Researcher: The starting design is an antibody Fv: VH: QITLKESGPTLVKPTQTLTLTCSFSGFSLDFGGMSVGWIRQPPGKALEWLALISSNDKKEHTTSLKTRLTISKDTSKNQVVLTMTNMDPVDTATYYCARFLRFRAFGLAFFRIWGQGTTVTVSS VL: ELVLTQPPSVSAAPGQKVTISCSGSSSNSGRLSISWYQQLPGTAPKLLIYDNIYRLSGIPDRFSGSKSGTSATLGITGLQTGDEADYYCGTYDSSLKGWVFGGGTELTVL

Its target is a BrnT family toxin from Hyphomicrobiales: MEFEWDEAKRAEIYAKRGVDLLEAALIFENDVLEKEDTREHYGENRIIALGMVDGEVYIVVYTKRGGIYRLITAWKGGRRDREKYEKRKP

Modelled complex:
């Protein structure tokens, strides 16, 4: 699984939220809950993934492009996101 | 939660072969970009990288020890094995395994999670 | 061959700021992605900072990283006695297909 991202966007997210896109992308090592992002953008469909890294819940928005995951944005999940993740079917 | 633990003999005689096992949980070497590395530290000295093995079985070894080192994995057991031949008293060190992350496109890489280490003494 | 050079030791009083440098050789220094590791006495190293400036989740913001040219710097503000440790920088050298650590820096809090 390969990732790509916009470095300026990565830095902006880190500055505003204290979240690194690349650390958040580690959710894909384990179970994730995914859904389509119904908020439209130009081009490819966006996917919203909910997962966990070292006890922290992250939400990652990405698109797939030729076997590559293009990371768009990420943030830490809240209490409801953690509850949703913990109730997931294995 | 990601954990790694080193195991193997704590005492080895000169010329013998050392075999160390890194047992890990919380990640899989089937996932691309994932690697496990071995690092050692002689008493009172600096960290020295030894070897890396990636999910696609790519292997890298420090140049000075490359003929003495073998690294392999057993993905089904979540284990990585390091073998070092012809041990010498100067190889006395604490040996660490660590989860190595590499994001290929930009040479972005680091050791994210470390094991506790195992001390190996090489003595006649 | 890429070499990462660190000062052997630095010291400062509690509450003060200290910086630890990590200088790359000229042979492959243009695109260094430096990570910083703290090794408390008798323990395994732990990651603090990766990719020059990104702090690992859970690391206090008084630890910071920066990079200028071929040098990287770890900054520690509000020094505490619990910060006494060895600090290592490291990077991957894709041309050598191998990892390099700096020689380490011993921080003493006086």
């Amino acid at each position: 699984m390969e990732f790509e991202w916009d470095e300026a966007k990565r830095a902006e997210i880190y500055a505003k939220r204290g979240v690194d896109l690349l650390e958040a992308a580690l959710i894909f090592e384990n179970d994730v809950l995914e859904k389509e992002d119904t908020r439209e953008h130009y081009g490819e469909n966006r996917i919203i993934a909910l997962g966990m890294v070292d006890g922290e819940v992250y939400i990652v928005v990405y698109t797939k492009r030729g076997g590559i995951y293009r990371l768009i944005t990420a943030w830490k999940g809240g209490r409801r996101d953690r509850e949703k993740y913990e109730k997931r079917k294995p | 939660q990601i954990t790694l633990k080193e195991s193997g003999p704590t005492l080895v005689k000169p010329t013998q072969t050392l075999t160390l096992t890194c047992s890990f949980s919380g990640f899989s070497l089937d996932f691309g970009g994932m690697s496990v590395g071995w690092i050692r530290q002689p008493p009172g000295k600096a960290l020295e990288w030894l070897a890396l093995i990636s999910s696609n079985d790519k292997k890298e070894h420090t140049t000075s020890l490359k003929t003495r080192l073998t690294i392999s994995k057993d993905t089904s057991k979540n284990q990585v094995v390091l073998t070092m031949t012809n041990m010498d008293p100067v190889d006395t060190a604490t040996y660490y395994c660590a989860r190595f992350l590499r994001f290929r496109a930009f040479g972005l890489a680091f050791f994210r999670i470390w094991g506790q280490g195992t001390t190996v003494t090489v003595s006649s | 061959e890429l070499v990462l050079t660190q000062p052997p030791s630095v010291s400062a009083a509690p509450g003060q700021k200290v910086t630890i440098s990590c200088s790359g050789s000229s042979s492959n220094s243009g695109r260094l992605s430096i990570s910083w590791y703290q090794q408390l006495p008798g323990t395994a190293p732990k990651l603090l900072i990766y990719d020059n400036i990104y702090r690992l989740s859970g690391i206090p913001d008084r630890f910071s990283g920066s990079k200028s040219g071929t040098s990287a710097t770890l900054g520690i503000t509000g020094l505490q006695t619990g910060d006494e440790a060895d600090y290592y920088c490291g990077t991957y050298d894709s041309s050598l297909k191998g990892w390099v650590f700096g020689g380490g820096t011993e921080l003493t809090v006086l």

How does the Fv sit on it?

Modeller: Binder residues carry VH or VL, the rest are the target's, and numbering is sequential along each chain. In CDR-H3, VH Leu101, Phe103 and Phe106 cover a hydrophobic patch of target Phe3, Trp5, Leu22 and Leu26. CDR-H1 and VH Arg99 meet target Glu29, while the light chain faces target Arg10, Tyr14 and Asp20. All structures and binding effects here are computed and would need confirming by experiment. Each trial is compared with the template, the best design so far.

Researcher: Up, down or flat: binding after VH L108F/R112E?

Modeller: Down, in the prediction. VH Phe108 reaches target Phe3 and Leu22, where leucine made little contact. But VH Glu112 gives up arginine's salt bridges to target Glu23 and Asp54, and the Fv sits differently. Repulsion between acids may contribute, though the mutations aren't separated.

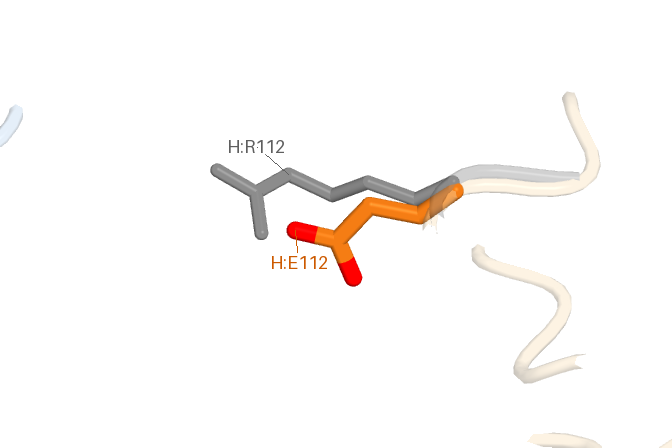
VH R112E, with the old binder overlaid on the new pose, the old side chain gray and the new orange; target residues, otherwise blue, are too distant to appear. Here and below, any dashes link polar atoms that lie close in one sampled model; the text goes by what most predictions agree on, which may be fewer bonds.

Researcher: Should VH R112G be avoided?

Modeller: Yes, predicted binding drops. Glycine loses both salt bridges and the packing against target Leu26. New contacts elsewhere, including a hydrogen bond from the VL Ser57 backbone to target Glu23, apparently don't compensate.

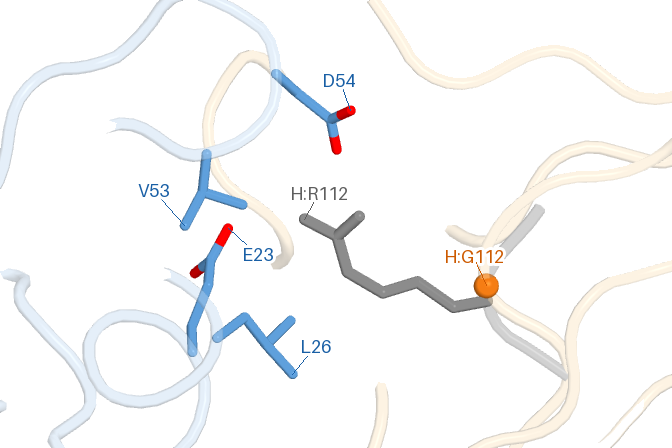
VH R112G beside target Glu23, Leu26, Val53 and Asp54.

Researcher: VL Y50F would impair recognition of the target. True or false?

Modeller: True, and the predicted loss is large. This framework tyrosine rests against target Asp20 and hydrogen-bonds to it. With only its hydroxyl removed, the Fv has no reliable placement, which suggests that bond helps anchor it.

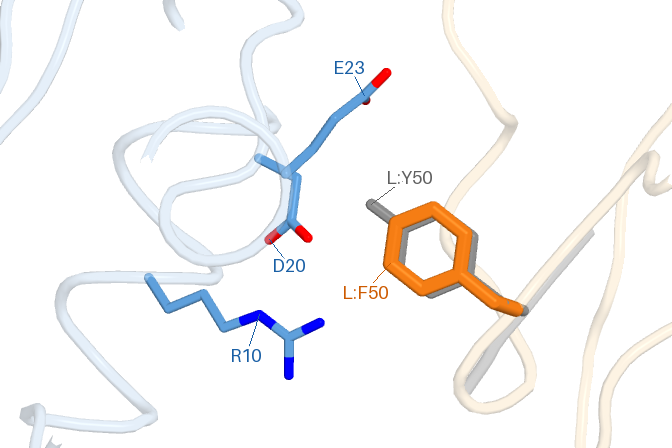
VL Y50F with target Arg10, Asp20 and Glu23.

Researcher: What does VH F106I with VL Y54E do to affinity?

Modeller: It is expected to lower it sharply. In the template, VH Phe106 lies on target Trp5, and VL Tyr54, in CDR-L2, on target Arg10, Tyr14 and Asp20. The variant's position is too uncertain to describe. Replacing a ring with an acid near Asp20 looks costly, but either mutation could be responsible.

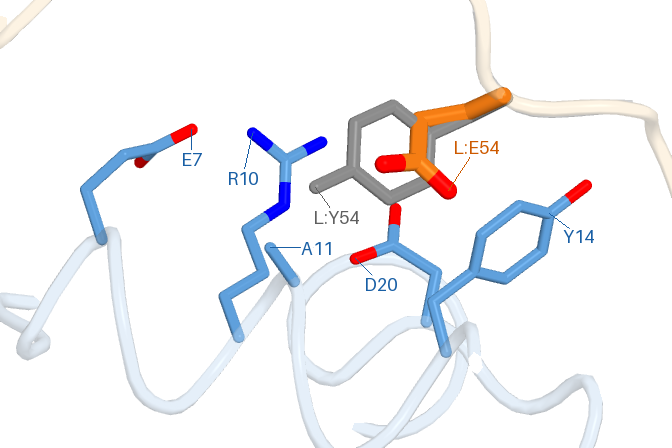
VL Y54E overlaid on the template's pose, near target Arg10, Tyr14 and Asp20.

Researcher: Tell me whether the VL Y54S variant gains or loses affinity.

Modeller: It loses a great deal of predicted affinity, again with no dependable pose. Serine keeps a hydroxyl but cannot span those three target residues, so the broad ring probably matters.

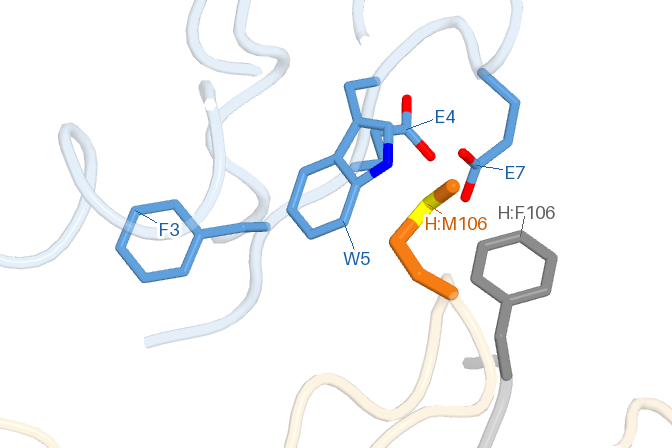
VH F106M with target Phe3, Glu4, Trp5 and Glu7.

Researcher: Before that serine variant in the order of trials comes VH F31N/F106M, on the same template. Is binding up, down or flat?

Modeller: Flat, as computed. In CDR-H1, VH Asn31 loses phenylalanine's contact with target Glu29 and only grazes Met1. The flexible VH Met106 keeps target Trp5 and adds Glu4 and Glu7. Loss and gain may cancel, and the starting design remains the template.

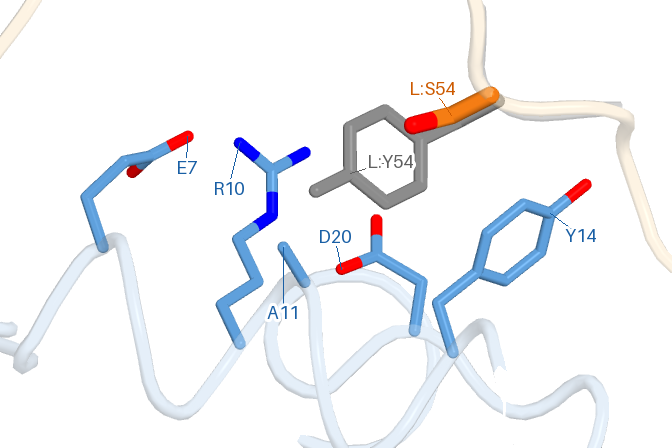
VL Y54S overlaid on the template's pose, near target Arg10, Tyr14 and Asp20.

Researcher: Should VH R112Q be avoided?

Modeller: No, it boosts predicted binding and enters the template. Glutamine gives up both salt bridges and only brushes target Leu26. The VL Ser57 backbone bonds to target Glu23, but it also does so with glycine. The contacts don't explain why glutamine beats arginine when glycine falls short.

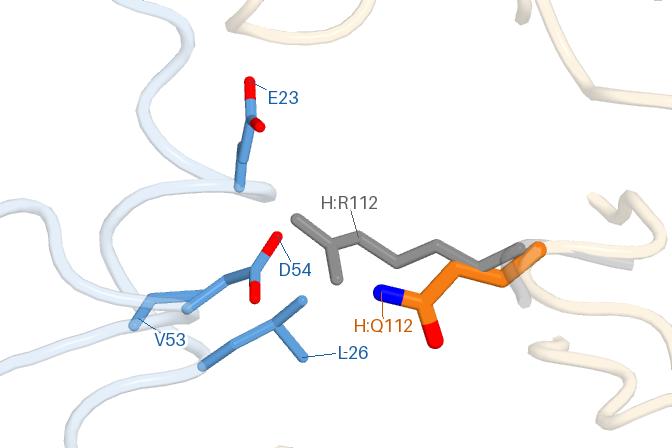
VH R112Q beside target Glu23, Leu26, Val53 and Asp54.

Researcher: VH F103N/F106V with VL Y54F/R55L would impair recognition. True or false?

Modeller: True, modelled recognition suffers badly. VH Phe103 lies against target Trp5 and Leu22, whereas asparagine only skims the surface. VH Val106 moves onto that patch and the pose shifts. VL Phe54 keeps tyrosine's contacts, and VL Leu55 keeps the backbone bond to target Tyr14. Losing the ring at VH 103 is a plausible cause, but it isn't isolated.

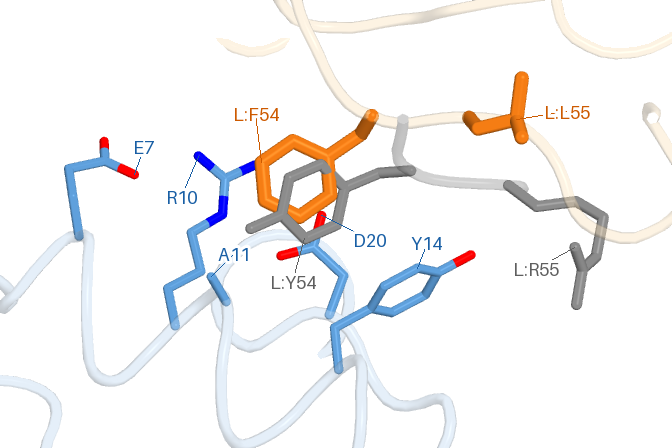
VL Y54F/R55L with target Arg10, Tyr14 and Asp20.

Researcher: What does VL D51Y do to affinity?

Modeller: It lowers predicted affinity greatly. VL Asp51, in CDR-L2, forms a salt bridge with target Arg10 despite lying near the like charge of target Glu7. Tyrosine leaves no credible pose, perhaps because it removes that pairing or is too bulky.

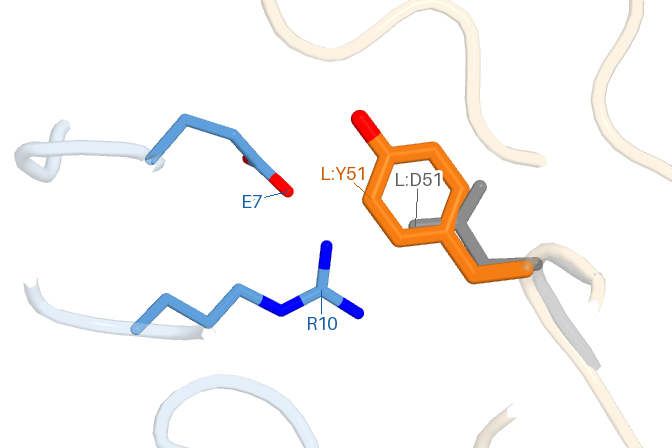
VL D51Y overlaid on the template's pose, near target Glu7 and Arg10.

Researcher: Tell me whether VH L101Y gains or loses affinity.

Modeller: It is predicted to lose heavily. Both side chains contact target Leu26, but VH Leu108 comes away from target Leu22. The larger, more polar ring may disturb the seating of CDR-H3, though the contacts hardly account for so large a drop.

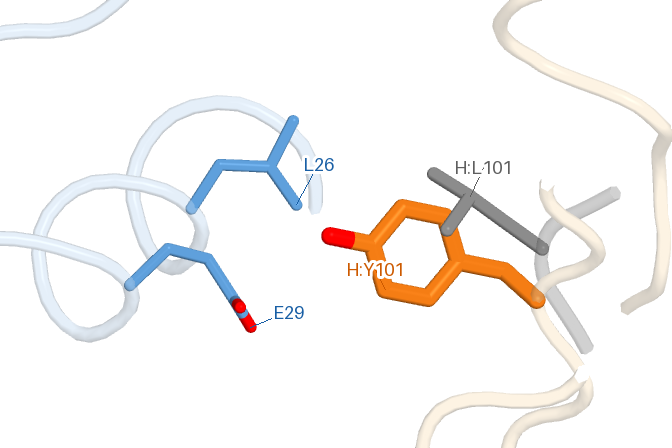
VH L101Y with target Leu26 and Glu29.

Researcher: Up, down or flat: binding after VL Y50F/S57T?

Modeller: Down, in the prediction, with a different pose. VL Phe50 leaves target Asp20 for Trp5, Arg10 and Leu22. In CDR-L2, VL Ser57 bonds to target Glu23 and Tyr58, whereas threonine bonds to Arg10 and Asp20. This again suggests that the VL Tyr50 hydroxyl helps set the orientation.

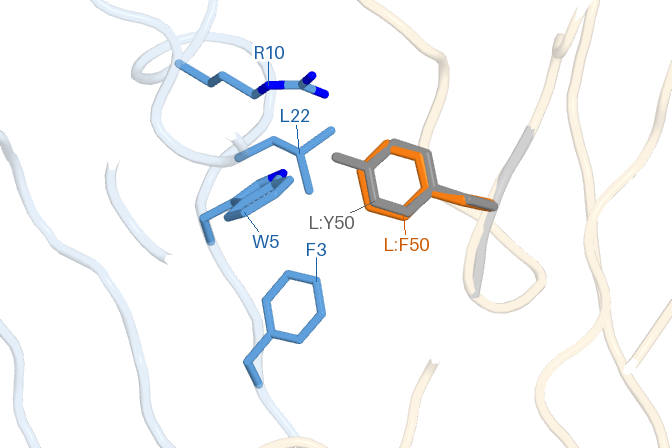
VL Y50F, with the old binder overlaid on the new pose, near target Phe3, Trp5, Arg10 and Leu22.

Researcher: Should VH G32S/F106Q/L108I with VL L56A be avoided?

Modeller: No, computed binding improves, and all four join the template. VH Ser32 settles against target Met1, which glycine scarcely reached. VH Gln106 contacts target Trp5, where phenylalanine no longer had a steady hold. VH Ile108 stays on target Leu22, now joined by VH Phe110 and VL Tyr50, while VL Ala56 loses a marginal contact with target Glu23. Fuller burial of the hydrophobic patch may be the reason, but no single mutation can be credited.

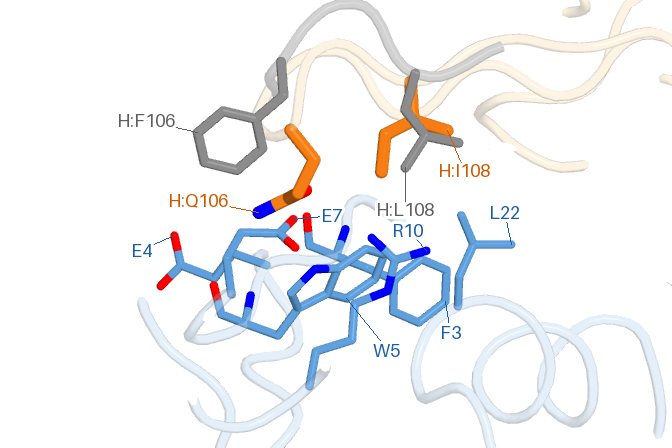
VH F106Q/L108I with target Phe3, Glu4, Trp5, Glu7, Arg10 and Leu22.

Researcher: VH G33V/A105L would impair recognition. True or false?

Modeller: False; recognition is expected to improve, and both are carried forward. The small original residues made little or no contact. Now VH Val33, in CDR-H1, meets target Phe3, and VH Leu105, in CDR-H3, lies across target Glu2, Glu4 and Ile68. Added nonpolar surface against these strands seems to outweigh the contacts that VH Met34 and Arg99 lose with target Glu29.

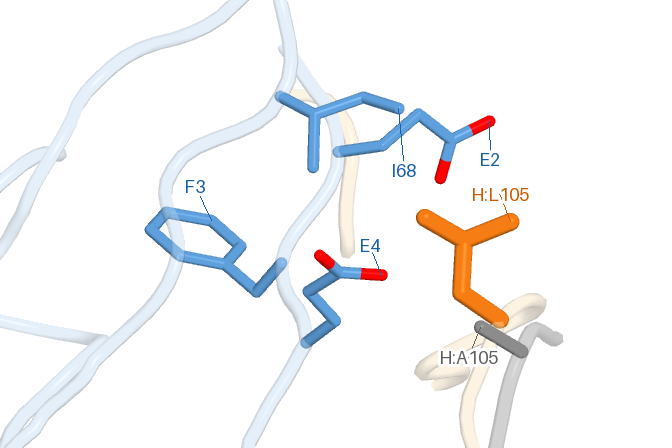
VH A105L with target Glu2, Phe3, Glu4 and Ile68.

Researcher: What does VH F31L/L101K/F103M with VL Y54K do to affinity?

Modeller: Modelled affinity falls steeply. In the template, VH Phe31 touches target Met1, Phe3, Leu26, Phe28 and Glu29, and the other three positions also pack on the target. The variant cannot be placed reliably. It removes three rings and puts a charge where the binder met target Leu26, any of which could hurt.

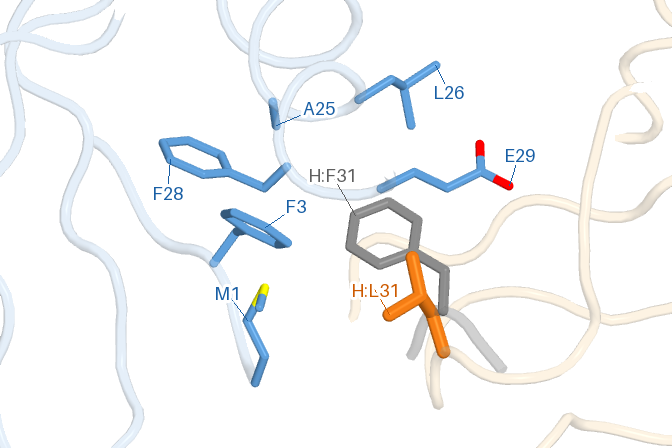
VH F31L overlaid on the template's pose, among target Met1, Phe3, Leu26, Phe28 and Glu29.

Researcher: Tell me whether VH L101I gains or loses affinity.

Modeller: Neither; predicted affinity is about the same, so the template stays. Isoleucine loses steady contact with target Leu26, but VH Phe103 spreads onto target Ala25 and Leu26, possibly covering for it.

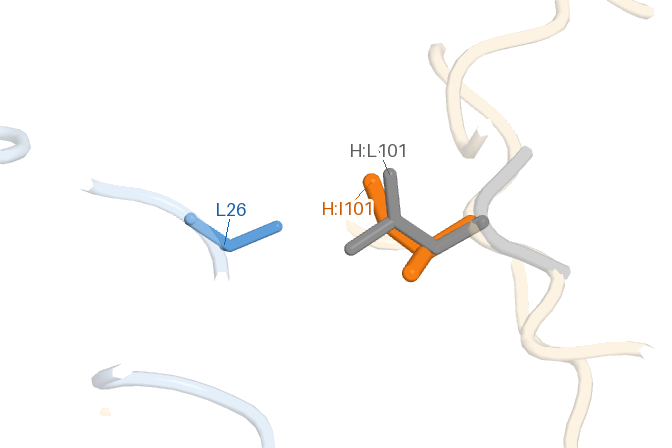
VH L101I beside target Leu26.

Researcher: Up, down or flat: binding after VH S28H?

Modeller: Flat, as modelled, and it isn't kept. This CDR-H1 position loses its backbone hydrogen bond to target Glu29, which histidine only brushes, while VH Met34 regains contact there. The bond appears replaceable.

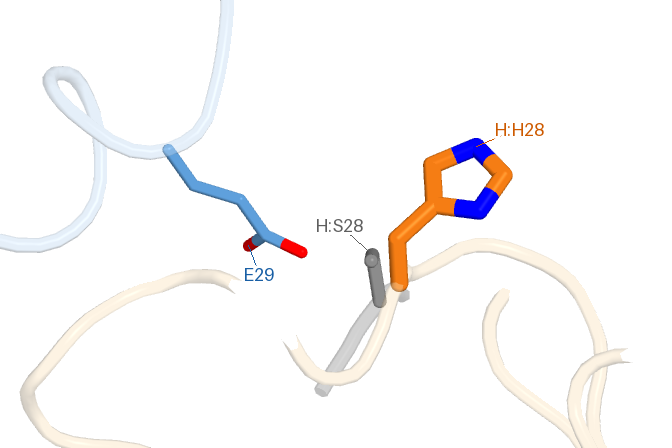
VH S28H beside target Glu29.

Researcher: Should VH S32R be avoided?

Modeller: Not necessarily; it is predicted to be neutral, and the template keeps serine. Arginine still lies against target Met1 but trades the hydrogen bond to its backbone for a salt bridge with target Glu2. The cost of removing water from the charges may offset their attraction.

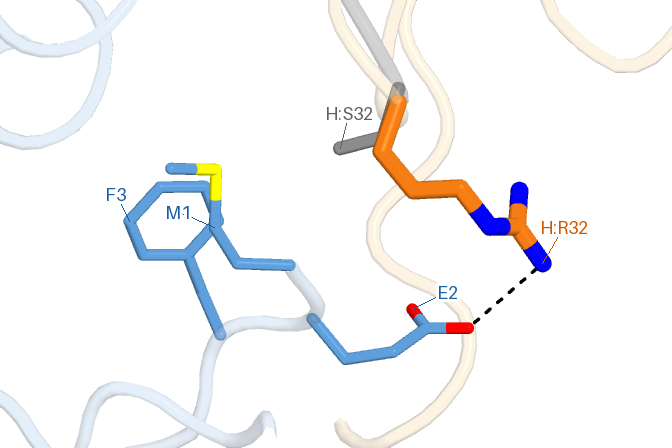
VH S32R with target Met1, Glu2 and Phe3.

Researcher: VH S32E/L101I/F110W with VL Y50H would impair recognition. True or false?

Modeller: True, predicted recognition weakens. VH Glu32 keeps serine's contacts but brings a like charge near target Glu2, and VH Ile101 stays on target Leu26. VH Trp110 hardly reaches target Leu22, which phenylalanine covered. VL His50 still bonds to target Asp20 but loses tyrosine's packing there and on Leu22. Repulsion and thinner packing may both contribute.

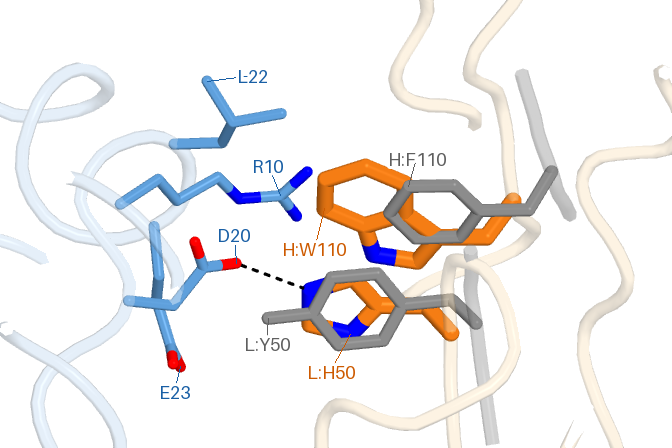
VL Y50H and VH F110W with target Arg10, Asp20, Leu22 and Glu23.

Researcher: Which design comes out best?

Modeller: The one with VH G32S/G33V/A105L/F106Q/L108I/R112Q and VL L56A. It is predicted to bind far better than the start, with a confidently modelled interface: VH: QITLKESGPTLVKPTQTLTLTCSFSGFSLDFSVMSVGWIRQPPGKALEWLALISSNDKKEHTTSLKTRLTISKDTSKNQVVLTMTNMDPVDTATYYCARFLRFRLQGIAFFQIWGQGTTVTVSS VL: ELVLTQPPSVSAAPGQKVTISCSGSSSNSGRLSISWYQQLPGTAPKLLIYDNIYRASGIPDRFSGSKSGTSATLGITGLQTGDEADYYCGTYDSSLKGWVFGGGTELTVL

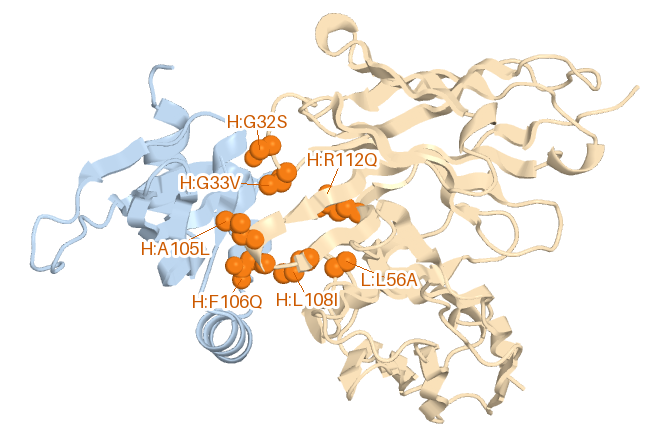
The final complex, with the target pale blue, the binder pale orange and side chains that differ from the start as orange spheres.

Researcher: What does this target want from a binder?

Modeller: The predictions favor hydrophobic cover over target Phe3, Trp5, Leu22 and Leu26: phenylalanines at VH 31, 103 and 110, and aliphatic side chains at VH 101 and 108. They also favor VH Val33 and Leu105, as a pair, against the strands. VH Gln106 ends up hydrogen-bonded to target Glu7 and the Trp5 backbone, though its own contribution is unknown. At the polar patch, they favor the VL Tyr50 hydroxyl on target Asp20, the VL Asp51 charge on target Arg10, and the VL Tyr54 ring across target Arg10, Tyr14 and Asp20.

They argue against removing those light-chain features, putting tyrosine at VH 101 or glycine at VH 112, or stripping several interface rings at once. VH 28 and 32 tolerate some change. Salt bridges don't guarantee better predicted binding: arginine at VH 32 adds nothing clear, and at VH 112 neutral glutamine is favored over arginine.